Target, a PTS EIIA type-2 domain-containing protein: MIVNKNLKAKDQIDVLYKIADIAKENKIVNCSRTYLKGLLEREKQFSTGIGNGIAIPHCRCDVVNEIEIIICALGEPIDWNSIDNEPVDLVIALAIPNKNINHEYLSIISKLARLLMDENYVNELKSFKDEKDIIRKIKSTIK

Starting minibinder: GLSFREEWEKWIADDEKRLKELIEAGDPKYKKEINELKGIIWTLYKLFGGLFNDISMWKDYIKKQ

Co-folded model of the target and the binder:
């Protein structure tokens, strides 16, 4: 799990580009460009903005080594064409391999999806100043 | 056992069953839980398309709404 607080980006594509770079730098993916293409293709199908300032961009791609979660708090809210028409300030990106998806990770993703609908939980995540506290909070609640 | 896809479909179906039960109960005290569960189901369908490279369930869900 990777957390980046105060990600500076000008628009949605720039956020996704920077997320793909983070994924490559941390060896989550073998190719940042292929992962970025997957994220963009998924967004074209229908927005990953789920409301309450949250987006969940995701891609199941051959270049992903292991399932991983990349969390970015945005320095400024960015339009994501979310279903509630609100801009996004918290991005939770999923990198999903094409093969050997672990059932435990599917359970983790399901639990996270449920928690992200809890407004109090989301507000608490946004309130943390230290990236380590965000990681700790999420890990403690998805167990 | 169930495949990863079938397990995920079961989780969505379980949540839909719970949502139906809470709505049928008709008690205003469940209003917040109903709204949260609708959001959870919506989010799980959005993820399904990406996780399994198949948006057919998502398109079917949209048509029902």
């Amino acid at each position: 799990m990777i957390v980046n607080k105060n990600l500076k980006a000008k628009d949605q594509i720039d956020v996704l580009y920077k997320i793909a770079d983070i994924a490559k730098e941390n060896k989550i993916v073998n190719c940042s460009r292929t992962y970025l293409k997957g994220l963009l293709e998924r967004e074209k199908q229908f927005s990953t903005g789920i409301g309450n300032g949250i987006a969940i961009p995701h891609c199941r791609c051959d270049v992903v080594n292991e399932i991983e979660i990349i969390i970015c708090a945005l320095g400024e809210p960015i339009d994501w064409n979310s279903i509630d028409n609100e801009p996004v300030d918290l991005v939770i990106a999923l990198a999903i391999p094409n093969k050997n998806i672990n059932h435990e990770y599917l359970s983790i993703i399901s639990k996270l999806a449920r928690l992200l609908m809890d407004e109090n939980y989301v507000n608490e995540l946004k309130s943390f100043k230290d990236e380590k506290d965000i990681i700790r909070k999420i890990k403690s609640t998805i167990k | 056992g169930l495949s990863f896809r079938e397990e995920w479909e079961k989780w969505i179906a379980d949540d839909e069953k719970r949502l139906k039960e809470l709505i049928e109960a008709g008690d205003p005290k469940y209003k917040k839980e109903i709204n949260e569960l609708k959001g959870i189901i919506w989010t799980l369908y959005k993820l399904f398309g990406g996780l399994f490279n198949d948006i057919s369930m998502w398109k079917d869900y949209i048509k029902k709404q």

All structures and binding outcomes here were computed, and none was checked by experiment.

The first mutant changed binder Trp11 to Met in helix 1 and Lys46 to Val in helix 2. The starting design could not be placed reliably on the target, so the old residues' contacts were unknown. The modelled interaction became much stronger, making this the running best. Met11 rested on target Ser110, while Val46 sat among target Phe46, Thr48, Ile50 and Ile56 and made a backbone hydrogen bond to target Arg42. That largely nonpolar patch probably suited valine better than lysine, though neither swap could be credited alone.

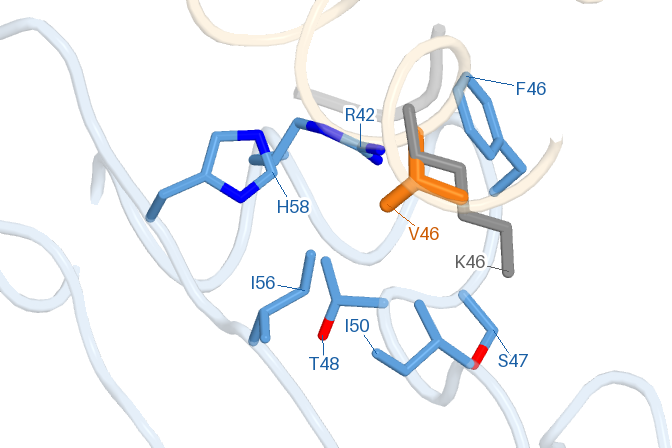
Lys46 to Val near target Arg42, Phe46, Ile50 and Ile56, with the old side chain gray, the new one orange and target residues blue. Each close-up shows one of several predicted models, with close polar atoms joined by dashes; the text counts only contacts that most of the models share.

Binder Met11, which lay against target Ser110, was next changed to Gln. The predicted interaction weakened, so methionine stayed. Gln11 hydrogen-bonded to the same serine, but contacts with target Thr48 and Gln45 disappeared elsewhere. The bond may not have repaid the cost of taking an amide out of water.

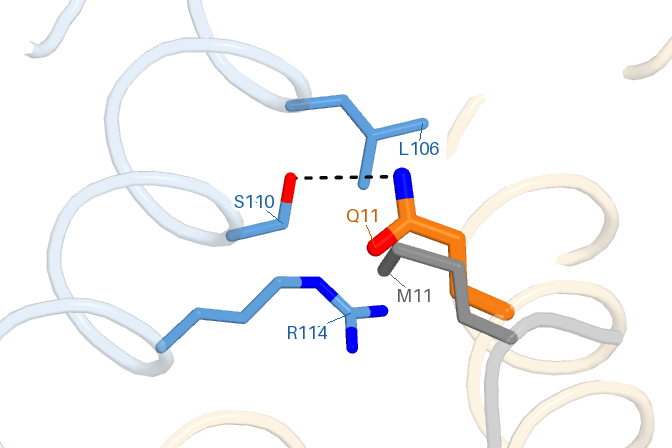
Met11 to Gln beside target Leu106, Ser110 and Arg114.

Val46 to Met replaced the binder residue nestled among target Phe46, Thr48, Ile50 and Ile56. Modelled binding was weaker, and valine was retained. Met46 touched only target Arg42 and Thr48, without the backbone hydrogen bond, and binder Thr43 and Leu47 lost packing too. The longer chain probably fitted poorly and disturbed its neighbours.

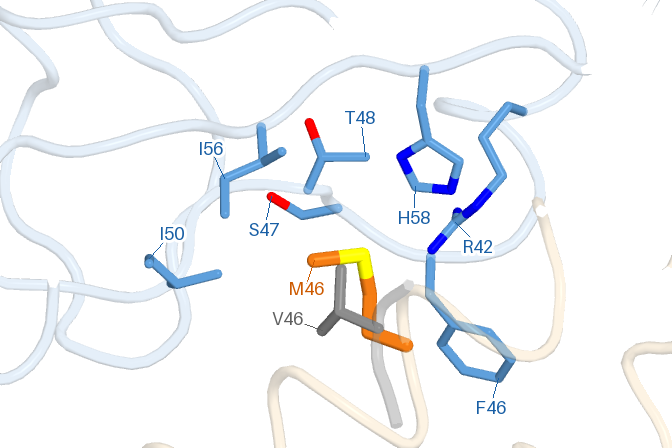
Val46 to Met among target Arg42, Phe46, Thr48, Ile50 and Ile56.

In binder helix 2, Trp42 to Phe altered a ring lying on target Ile50 and Ile83. This strengthened the modelled interaction and gave a new running best. Phe42 met the same isoleucines, so the contacts did not explain the gain; perhaps the smaller ring fitted more easily.

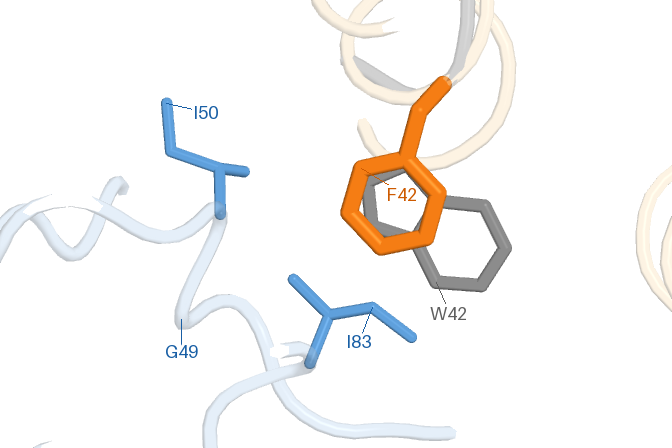
Trp42 to Phe beside target Gly49, Ile50 and Ile83.

Glu36 to Asp and Phe42 to Glu came together in binder helix 2. Glu36 had sat near the like-charged target Asp118, and Phe42 on target Ile50 and Ile83. The computed interaction was weaker than that of the running best, and both swaps were dropped. Asp36 grazed target Met117, while Glu42 kept only target Ile83. A charge on that greasy surface was a plausible cause, although the swaps were not separated.

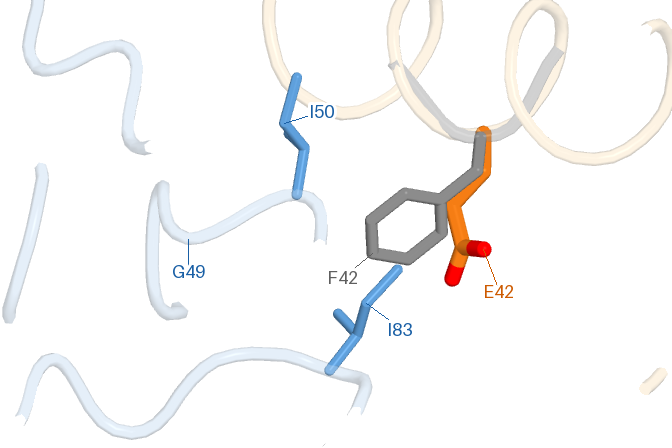
Phe42 to Glu near target Ile50 and Ile83.

Another mutant paired Gly50 to Leu in binder helix 2 with Trp58 to Ser in helix 3. The glycine had brushed target Arg42, His58 and Arg60, and the tryptophan had leaned on target Phe46. Predicted binding weakened sharply, and the pair was discarded. Leu50 pressed against target His58, Cys59, Arg60 and Ile96, while binder Leu51 lost its hold on that isoleucine. Ser58 still touched target Phe46, joined by binder Lys59 and Ile62. Despite the added contacts, Leu50 may have crowded its neighbour out.

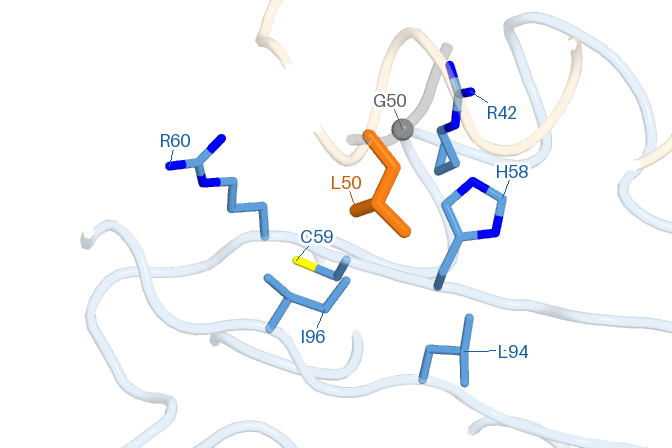
Gly50 to Leu among target His58, Cys59, Arg60 and Ile96.

Phe4 to Val in binder helix 1 was combined with Leu47 to Glu in helix 2. Phe4 had covered target Ile101, Asn102, His103 and Leu106, and Leu47 had met target Ile56, His58 and Ile109. With a far weaker modelled interaction, this mutant was set aside. Val4 kept the ring's partners, but Glu47 lost target His58, and binder Val46 lost target Ile50. Placing a carboxylate against isoleucines seemed the likelier problem.

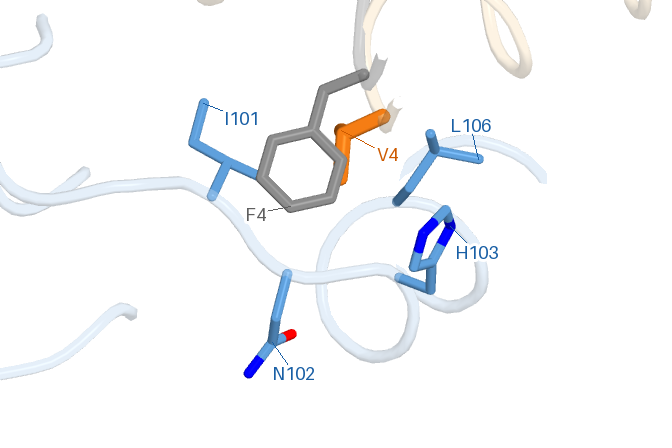
Phe4 to Val beside target Ile101, Asn102, His103 and Leu106.

Ile40 to Leu reshaped a side chain in binder helix 2 that touched target Arg114 and Met117. The predicted interaction was essentially unchanged, and isoleucine stayed. Leu40 also reached target Ala113, while binder Phe4 lost target His103. Either aliphatic shape appeared acceptable.

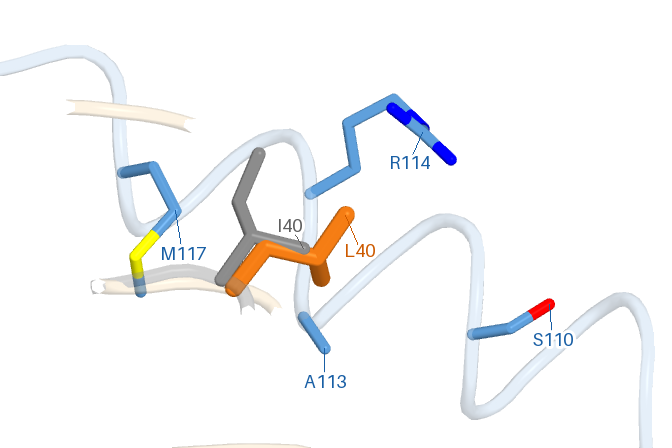
Ile40 to Leu near target Ala113, Arg114 and Met117.

Asp15 to Asn in binder helix 1 accompanied Val46 to Glu. Asp15 had formed a salt bridge with target Arg114, and Val46 had occupied the patch around target Ile50 and Ile56. The modelled interaction became much weaker, so neither swap was kept. Asn15 made only a hydrogen bond to that arginine. Glu46 gained a salt bridge with target Arg42 and a backbone hydrogen bond to target His58, but gave up valine's packing. The new polar contacts apparently could not offset the lost packing, the lost Asp15 charge, or both.

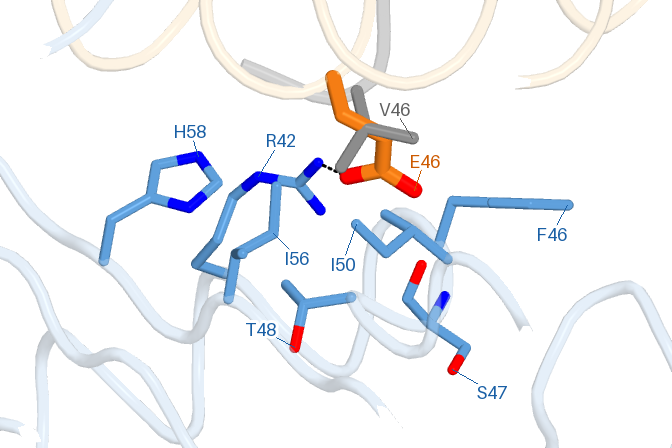
Val46 to Glu among target Arg42, Phe46, Ile50, Ile56 and His58.

Glu7 to Asp in binder helix 1 was tried with Phe42 to Ile. Glu7 had hydrogen-bonded to target His103, and Phe42 had spanned target Ile50 and Ile83. Computed binding held about level, and the running best stood. Asp7 only skimmed the histidine and Ile42 kept just target Ile83, but binder Asn53 gained a hydrogen bond to target Gln45 and binder Trp58 reached target Ile83. Either these gains compensated or the lost contacts mattered little.

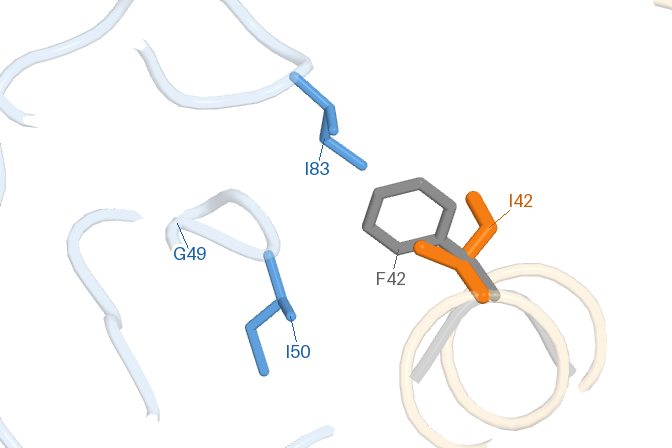
Phe42 to Ile beside target Ile50 and Ile83.

The next mutant carried Trp8 to Ser in binder helix 1 and Leu51 to Arg in helix 2. Trp8 had lain across target Leu106, Ile109 and Ser110, while Leu51 had touched target Ile96 and made a backbone hydrogen bond to target Arg60. The predicted interaction weakened greatly, and the mutant was dropped. Neither new residue held a steady contact, and the binder shifted on the target. Both old side chains may have been hydrophobic anchors.

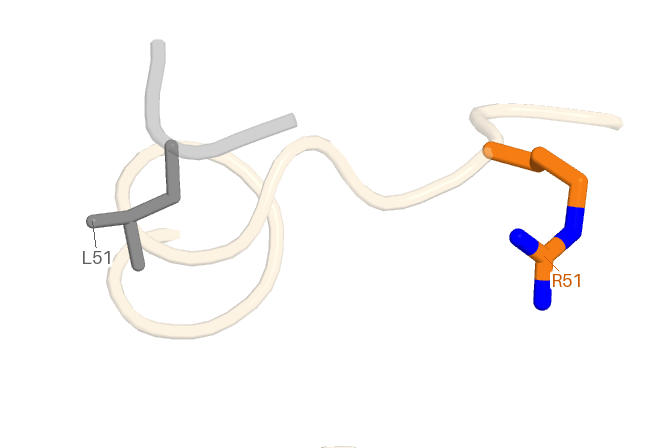
Leu51 to Arg, with the old binder overlaid on the new pose and no target residue near enough to draw.

Gly50 to Ala added a methyl group where the binder lightly touched target Arg42, His58 and Arg60. Modelled binding was far weaker, so glycine remained. Ala50 met target His58 and made a backbone hydrogen bond to target Arg60, but binder Val46 lost its bond to target Arg42 and its contact with target Ile50. Together with the leucine mutant, this suggested that helix 2 needed glycine here to seat properly.

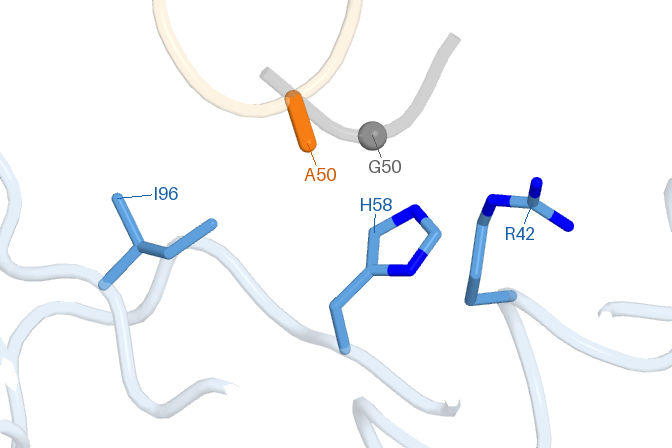
Gly50 to Ala near target Arg42, His58 and Ile96.

Glu36 to Tyr replaced the binder's acid near target Asp118. The computed interaction hardly moved, and the swap was not carried forward. Tyr36 hydrogen-bonded to the backbone of target Arg114 and lay on target Met117. Since removing the like charge brought no clear benefit, the position probably contributed little.

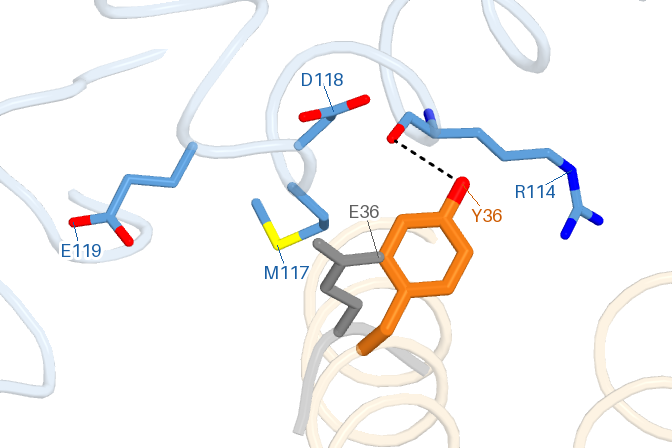
Glu36 to Tyr beside target Arg114, Met117 and Asp118.

Glu36 to Gln was then paired with Leu51 to Lys, changing the binder residue near target Asp118 and the one contacting target Arg60 and Ile96. A much weaker predicted interaction left the running best in place. Gln36 brushed target Met117 and Asp118. Lys51 lost the isoleucine contact and the backbone hydrogen bond, and put a positive charge beside target Arg60. Given that position 36 had tolerated tyrosine, lysine was the likelier cause.

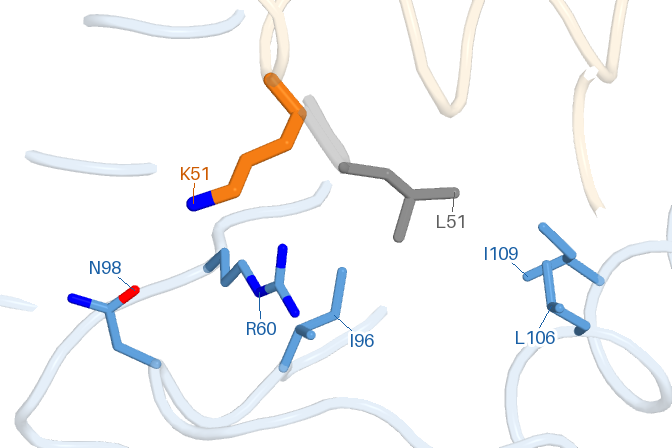
Leu51 to Lys near target Arg60, Ile96 and Asn98.

Phe52 to Thr, in binder helix 2, replaced a ring that only grazed target Arg60. The modelled interaction weakened steeply, and phenylalanine was kept. Thr52 made no lasting target contact, and binder Phe4 lost target Asn102 and His103. The ring's own contacts did not explain so large an effect; it may have supported the binder's fold.

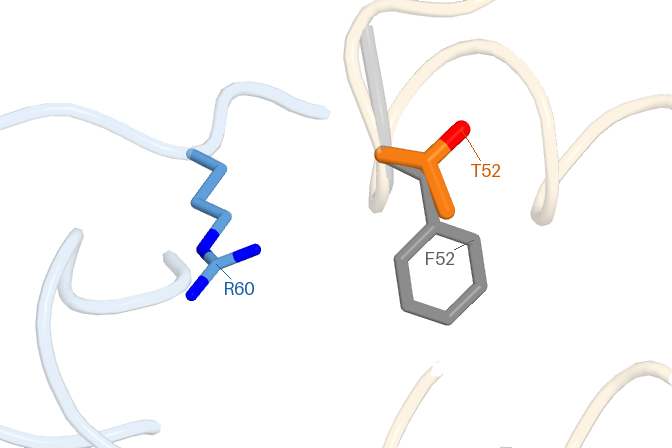
Phe52 to Thr beside target Arg60.

In binder helix 3, Ile55 to Gln came with Trp58 to Val. Both old residues had rested on target Phe46, and Ile55 also on target Gln45. The modelled interaction grew stronger, and this mutant became the running best. Gln55 lay against target Gln45 and hydrogen-bonded to it. Val58 still touched target Phe46, now joined by binder Phe42, Lys59 and Ile62. The new bond, closer packing around a smaller residue, or both may have helped.

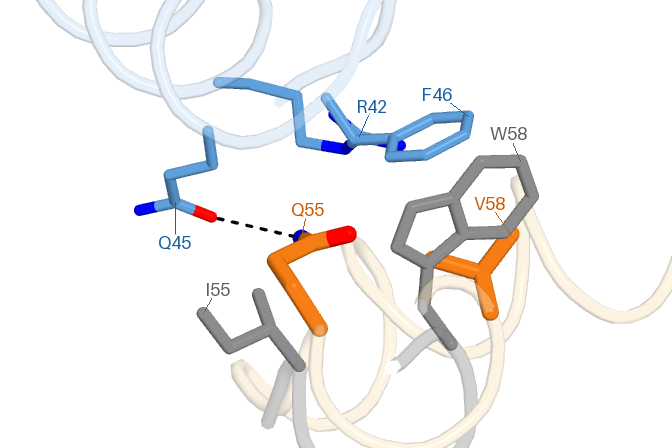
Ile55 to Gln and Trp58 to Val near target Arg42, Gln45 and Phe46.

That mutant ranked best overall, carrying Met11, Phe42, Val46, Gln55 and Val58, with much stronger predicted binding than the start.

Its sequence: GLSFREEWEKMIADDEKRLKELIEAGDPKYKKEINELKGIIFTLYVLFGGLFNDQSMVKDYIKKQ

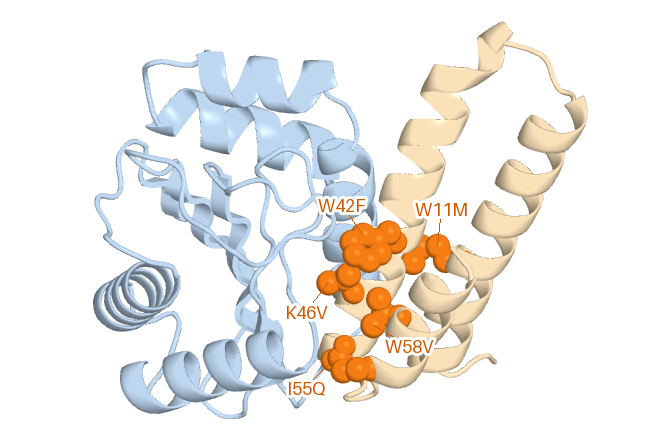
The final complex, with the target pale blue, the binder pale orange and side chains that differ from the start as orange spheres.

The predictions favored a mostly hydrophobic binder face with carefully sized side chains. On helix 1, Phe4 and Trp8 covered the area around target Leu106, and methionine was preferred to glutamine at position 11. Helix 2 did best with compact Val46 against target Phe46, Ile50 and Ile56, a nonpolar residue such as Phe42 on target Ile83, and Leu47 and Leu51 on the target's isoleucines. On helix 3, Val58, Lys59 and Ile62 gathered around target Phe46. Binder Asp15 and Gln55 supplied polar partners for target Arg114 and Gln45, while binder positions 36 and 40 allowed some variation.

Single swaps argued most clearly against adding a side chain at binder Gly50, removing the ring of Phe52 or lengthening Val46. Paired swaps suggested, less certainly, avoiding charges at binder positions 42, 46, 47 and 51. The predictions generally favored preserving the close nonpolar fit over trading it for an extra hydrogen bond or salt bridge.